Q: The target is the archaeal signal recognition particle 19 kDa protein.

Target sequence: MKDYDHNIIWLDYFNKTLSRKKGRRLPKDKCVFDPSLNELIESSKAAGLQPTETDDQARYPRRSYVRSGYIILEKKSSKTKILNKISEKLVAKRAKQSK

Starting minibinder sequence: MKKKKKEEEEYEIDDFLSYLYYYYYKKKGDKGFGYYWGYDEDDNPYVYLFFKGKVYIVDSLDELIEIVQ

Modelled complex:
Amino acid sequence: MKDYDHNIIWLDYFNKTLSRKKGRRLPKDKCVFDPSLNELIESSKAAGLQPTETDDQARYPRRSYVRSGYIILEKKSSKTKILNKISEKLVAKRAKQSK
Amino acid sequence: MKKKKKEEEEYEIDDFLSYLYYYYYKKKGDKGFGYYWGYDEDDNPYVYLFFKGKVYIVDSLDELIEIVQ
């Protein structure tokens, strides 16, 4: 299995409204309610991770009734580390907005 | 820890399915490609895979790799 050079990051990984079975991949306290793909893109950039491709029309198969979308990042570190970096920025951005 | 190992394998399967989705559905335009997760009475995960005109039921990464290689 040699799909070594890219990570697919689905928006729904970070969605606090979803169960893990529906696509959430991080603990709820590391997620936000109904994030947008634009928020994911900006949080990725804030974490120092430039998306090489995005698709805001894609349906995550675990939650295929909406077009939540994904971004593609180069595999510079483990997926777990990448997800935690993005999550930190996303949660922090939402915390400032909800004042 | 059995729960942690089971969760880790589920993520490995989901990551590989995401790669297959990107390769077949997105890049190759194979709109018949797809998958979805199911869970049995004991909450064990499995996958219905639609691949090259057939439907498979898989519950391990090794099965999935064998089907698509």

A: Every structure and binding outcome discussed here is computed rather than measured.

Q: With the starting binder as the parent, where does the Y11Q, S18Y mutant land?

A: Far below it in predicted binding, with no reliable bound structure. In the parent, Y11 hydrogen-bonds to target R20 and the R25 backbone, while S18 rests on target I8 and hydrogen-bonds to W10. Tyrosine may be too bulky for the serine's place, though this pair alone cannot separate the two mutations.

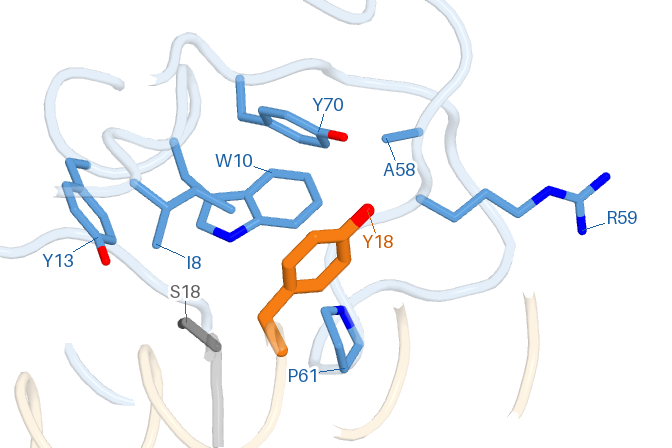
Binder S18Y near target I8, W10 and Y13, with the old side chain gray, the new one orange and target residues blue. In every panel, a dashed line is a polar contact in that particular model; only those that persist from model to model count as bonds in the text.

Q: If the binder carried D42N, would binding get stronger?

A: No, it is predicted to stay about the same. This binder loop position makes no lasting target contact as either residue, so its charge seems to matter little. The parent stays.

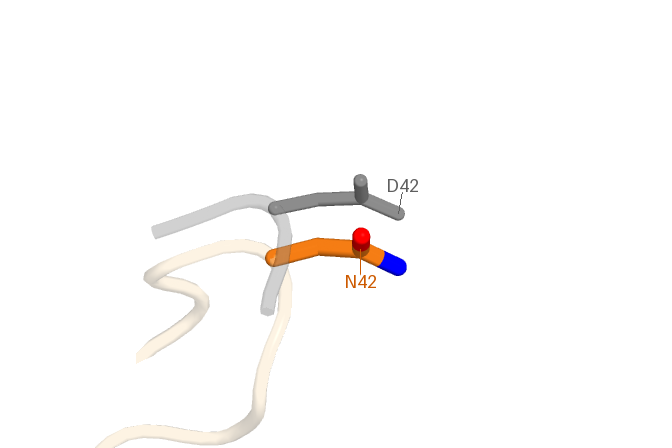
Binder D42N, with no target residue near enough to draw.

Q: With W37Q and L61M, does the binder become less sticky?

A: Yes, it is modelled as less sticky. W37, on the binder's first strand, lies against target R62; glutamine still touches that arginine and adds a hydrogen bond. Binder position 61, in the second helix, has no steady target contact either way. A broad ring may suit arginine better, or methionine may disturb the binder's own packing.

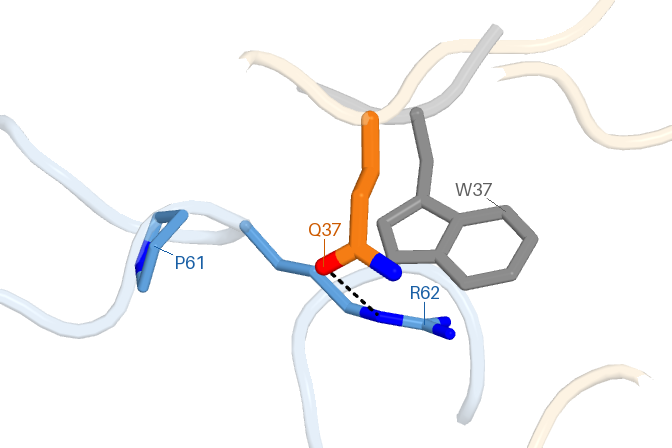
Binder W37Q beside target P61 and R62.

Q: Is the Y19N, Y22L mutant a gain or a loss?

A: A large predicted loss, and the binder can no longer be placed with confidence. On the parent's first helix, Y19 touches target D3, while Y22 nestles against target I8, E53, Y70 and I72 and hydrogen-bonds to E53. Leucine lacks both the ring and the hydroxyl, a plausible cause, although Y19N may contribute.

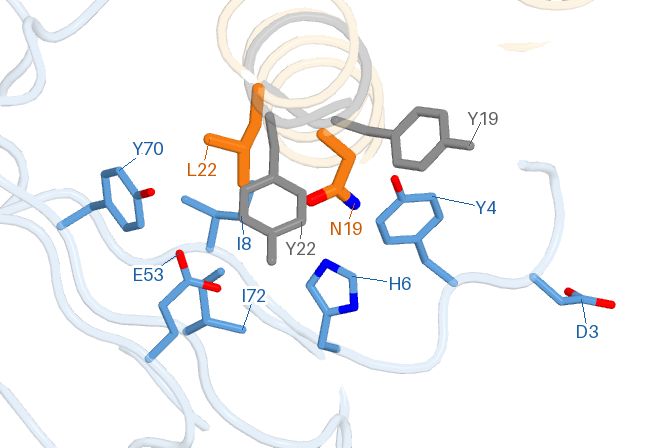
Binder Y22L and Y19N among target D3, I8, E53, Y70 and I72.

Q: Summarise what L64E does to binding.

A: It reduces predicted binding. Neither residue at this position in the binder's second helix holds a target contact, and binder D14 even gains bonds to target Y13 and R25, so the contacts do not explain the drop. A charge in place of leucine might unsettle the fold.

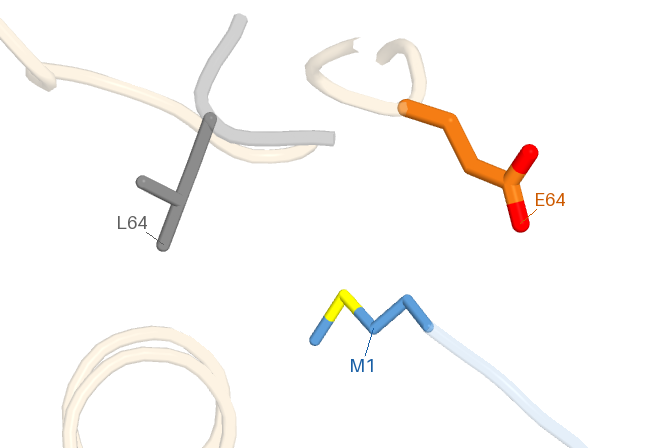
Binder L64E near target M1, with the old binder laid onto the new pose.

Q: Should the Y11Q, K26R mutant bind worse than the parent?

A: No, it is expected to bind about as well, and the parent stays. Binder Q11 still leans on target R25 but loses the tyrosine's hydrogen bonds. Binder R26 keeps the salt bridge to target D55 and also reaches A58. Since Y11Q is tolerated here, S18Y looks the likelier cause of the first mutant's loss.

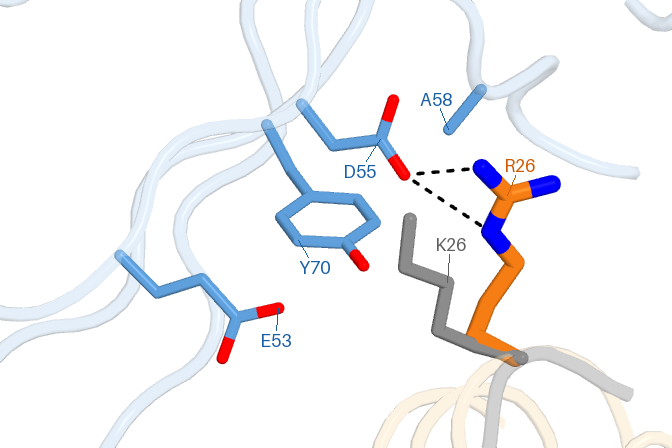
Binder K26R near target E53, D55, A58 and Y70.

Q: Where does Y21H land relative to the parent?

A: On par, by prediction. Binder Y21 lies against target W10, whereas the smaller histidine only grazes target W10, R59 and P61. That ring contact appears dispensable, but the mutation is not kept.

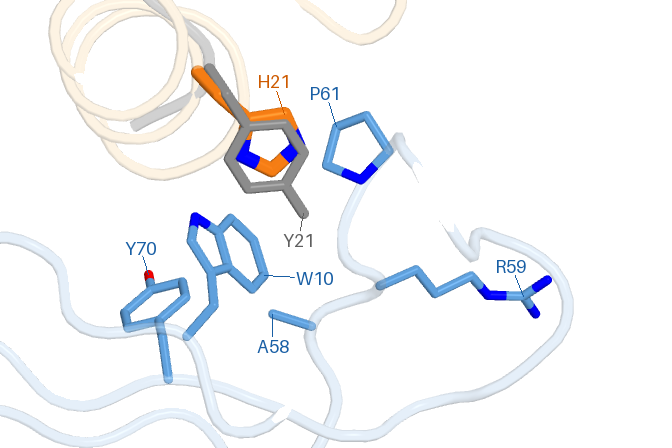
Binder Y21H near target W10, R59 and P61.

Q: Would E10N together with Y35L strengthen binding?

A: No, it is predicted to weaken instead. Binder E10 loses its salt bridge to target R62, and position 35 its contact with target P61. Binder Y39 also leaves target K21 and trades its hydrogen bond to R62 for simple packing. The hold on this target loop probably suffers, through either mutation or both.

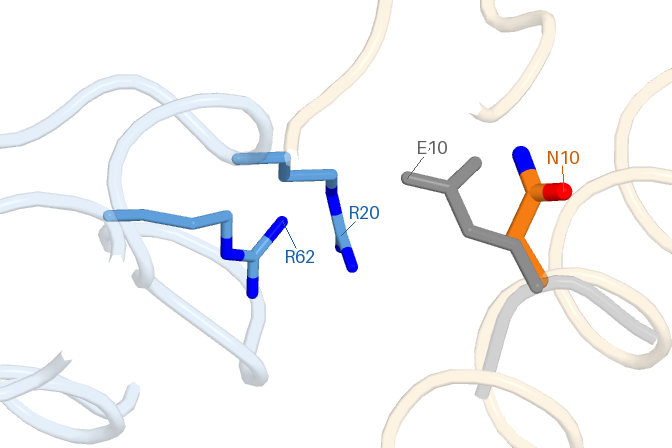
Binder E10N near target R20 and R62.

Q: Do Y11E and F50Y make the binder less sticky?

A: No, it is modelled as about equally sticky. Binder E11 replaces the tyrosine's hydrogen bonds with salt bridges to target R20 and R25. Position 50, on the binder's second strand, makes no regular target contact before or after. Neither mutation is carried forward.

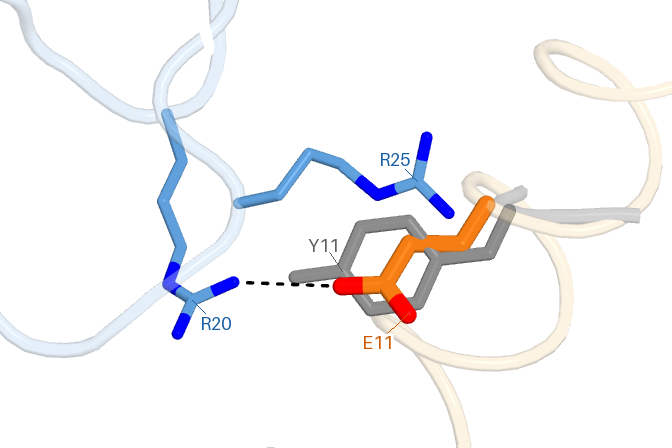
Binder Y11E, from the double mutant, beside target R20 and R25.

Q: Is Y11E alone a gain or a loss?

A: A wash, in the predictions. The same salt bridges form and, as in the double mutant, binder D14 gains one to target R25 while binder S18 slips off target I8. Extra charge pairs need not help, perhaps because charged groups must shed water to form them.

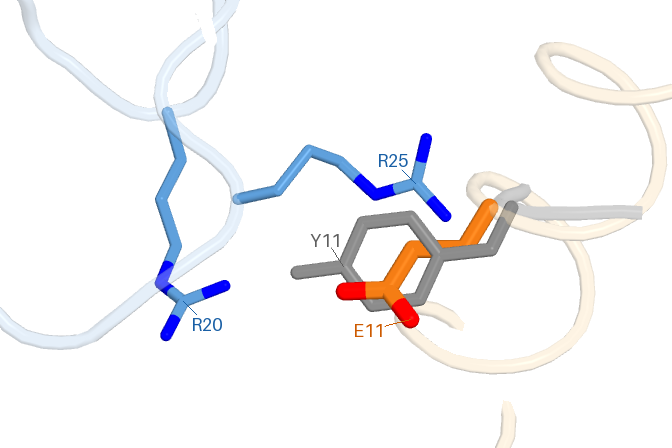
Binder Y11E alone, beside target R20 and R25.

Q: What is the consequence of K27R, in brief?

A: Essentially unaltered predicted binding. Binder K27 forms a salt bridge with target E53 that arginine does not maintain, which suggests the bridge contributes little.

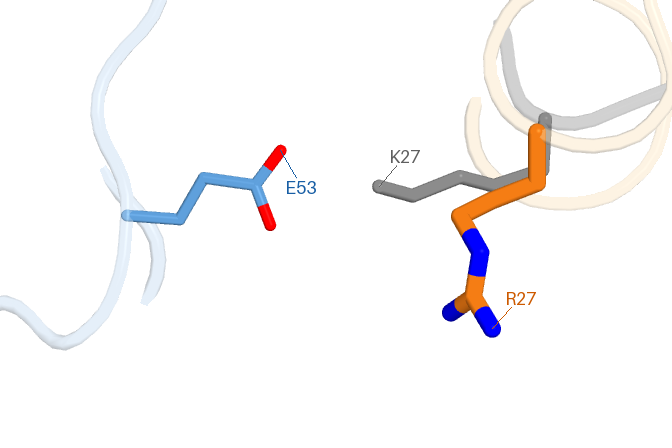
Binder K27R near target E53.

Q: Should the D14N, Y19A mutant bind worse than the parent?

A: Yes, far worse by prediction, with no dependable bound arrangement. The parent's D14 hydrogen-bonds to target Y60 and pairs with the charge of R62. Asparagine is similar in shape but neutral, and alanine removes the binder ring that touches target D3. Either could be responsible.

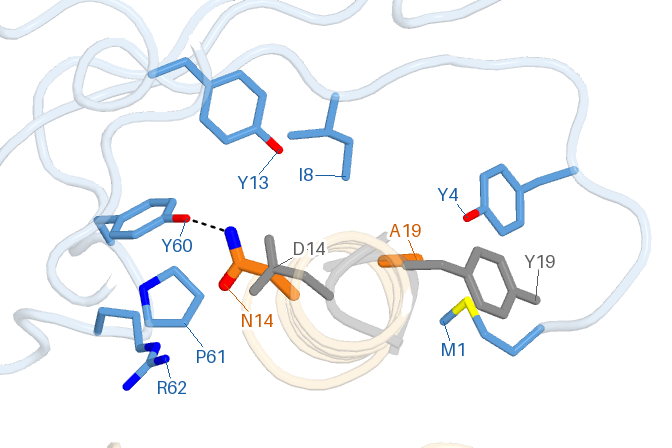
Binder D14N and Y19A with target Y4, I8, Y60 and R62.

Q: Where does D14Y land on its own?

A: Far below the parent in predicted binding, again without a trustworthy pose. Changing binder position 14 is therefore enough by itself. Its links to target Y60 and R62 seem to need a small acid, which would fit both replacements.

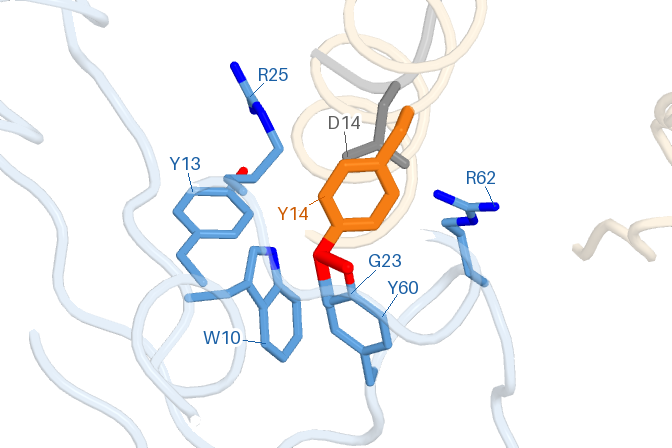
Binder D14Y among target Y13, R25, Y60 and R62.

Q: If the binder carried E7N, would it bind more strongly?

A: No, computed binding stays about the same. Binder E7 makes a salt bridge to target R20, and asparagine puts no steady contact in its place, so this bridge also looks optional.

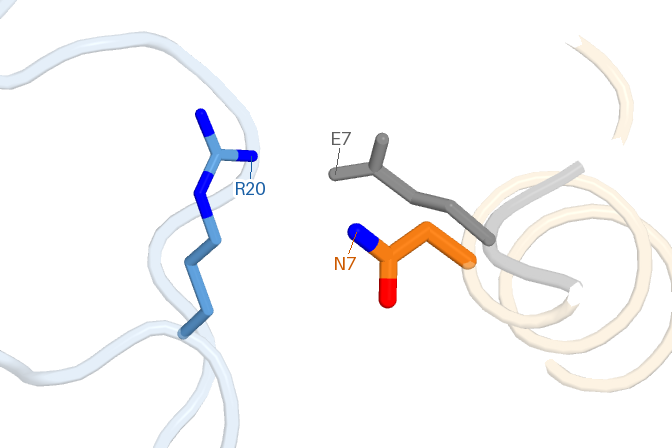
Binder E7N near target R20.

Q: Does F16M make the binder less sticky?

A: No, it is expected to be about as sticky. Binder F16 only brushes target M1, while methionine settles against target Y4, apparently to little effect. The starting design remains the parent.

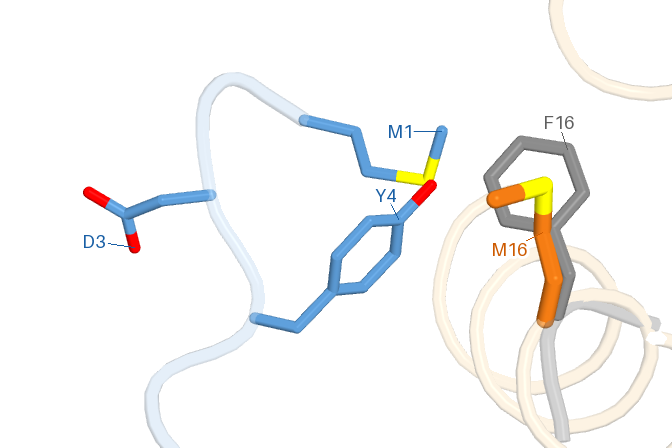
Binder F16M near target M1, D3 and Y4.

Q: Is Y11D with Y19E a gain or a loss?

A: A predicted gain, and this mutant becomes the parent. Binder D11 swaps the tyrosine's hydrogen bonds for salt bridges to target R20 and R25. Where binder Y19 touches target D3, E19 lies along target Y4 and H6 and hydrogen-bonds to H6. Similar bridges from Y11E bring no benefit, which hints at a role for E19, but the shorter aspartate could matter too, and neither mutation is isolated.

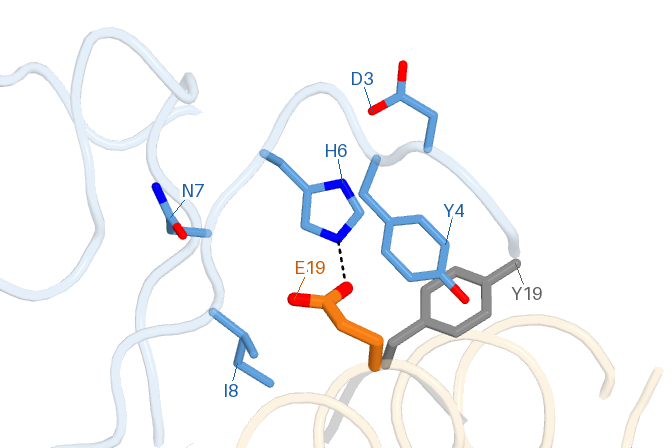
Binder Y19E near target D3, Y4 and H6.

Q: Summarise the effect of D11N on this parent.

A: Greatly enhanced predicted binding, making it the new parent. Binder N11 gives up both salt bridges, stays against target R25 and hydrogen-bonds to R25 and R62. The backbone of binder E10 now bonds to target R62 as well, and binder D14 presses against target Y60 and R62, though a few packing contacts elsewhere fade. A short, neutral amide may let the helix sit more snugly against this loop; glutamine, one carbon longer, shows no such gain in its earlier pairings.

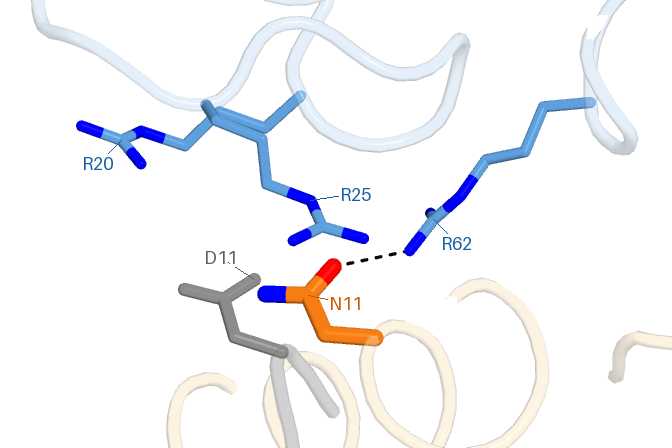
Binder D11N among target R20, R25 and R62.

Q: Should the W37K, Y39L mutant bind worse than that parent?

A: Yes, it is predicted to bind far worse. Binder W37 covers target P61 and R62, whereas lysine puts a positive charge beside that arginine. Binder Y39 rests on target K21 and bonds to its backbone; leucine does neither. Hydrogen bonds from binder E10 and N11 to target R62, and from binder D14 to target Y60, also vanish. Repulsion and lost aromatic packing may both contribute.

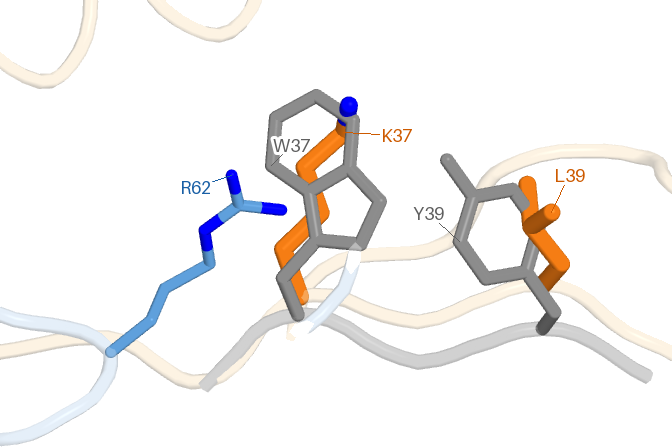
Binder W37K and Y39L with target R62, the old binder laid onto the new pose.

Q: Where does the E19N, D43N mutant land?

A: Far below the parent in predicted binding. Binder N19 still touches target Y4 and H6, but loses I8 and hydrogen-bonds to the Y4 backbone instead of H6. Binder N43 has only a hydrogen bond to target K21 where D43 has a salt bridge. The hydrogen bonds from binder E10 and N11 to target R62 disappear too. One or both acids probably help seat the binder.

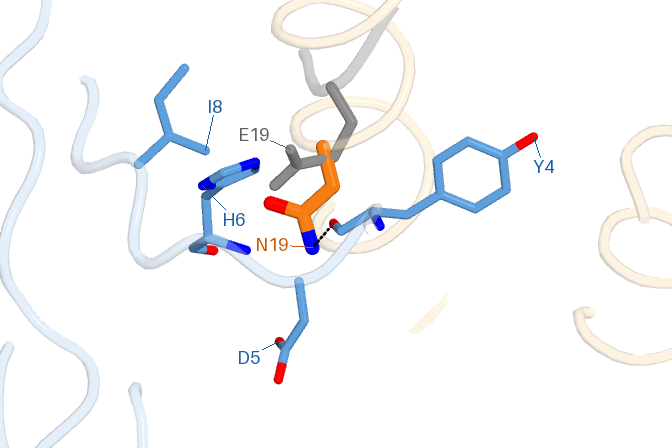
Binder E19N near target Y4, H6 and I8.

Q: Which design comes out best overall?

A: The one carrying Y11N and Y19E relative to the start. It is predicted to bind far better than the starting binder, with a confidently modelled interface.

Final sequence: MKKKKKEEEENEIDDFLSELYYYYYKKKGDKGFGYYWGYDEDDNPYVYLFFKGKVYIVDSLDELIEIVQ

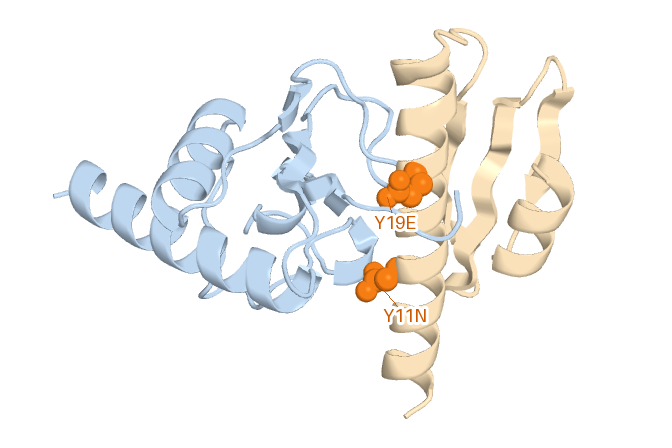
The final complex, with the target pale blue, the binder pale orange and side chains that differ from the start as orange spheres.

Q: What does this target want from a binder?

A: The predictions favor a helix fitted closely against target R25, Y60 and R62, with a small acid at binder position 14 and a short, neutral amide at 11. Single mutations support both choices.

The evidence elsewhere comes from paired mutations and is less certain. It favors a small binder residue at 18 beside target W10, glutamate at 19 against target Y4 and H6, and tyrosine at 22 on target I8, E53 and I72. On the binder's strands, it favors aromatic rings at 35, 37 and 39 against target P61, R62 and K21. The binder acids E10 and D43, facing target R62 and K21, also seem worth keeping.

The predictions argue against bulk at binder position 14 and probably 18, a positive charge beside target R62, and an acid in place of binder L64. They also give little reason to chase salt bridges for their own sake: those from binder positions 7 and 27 appear dispensable, and position 11 does best without any.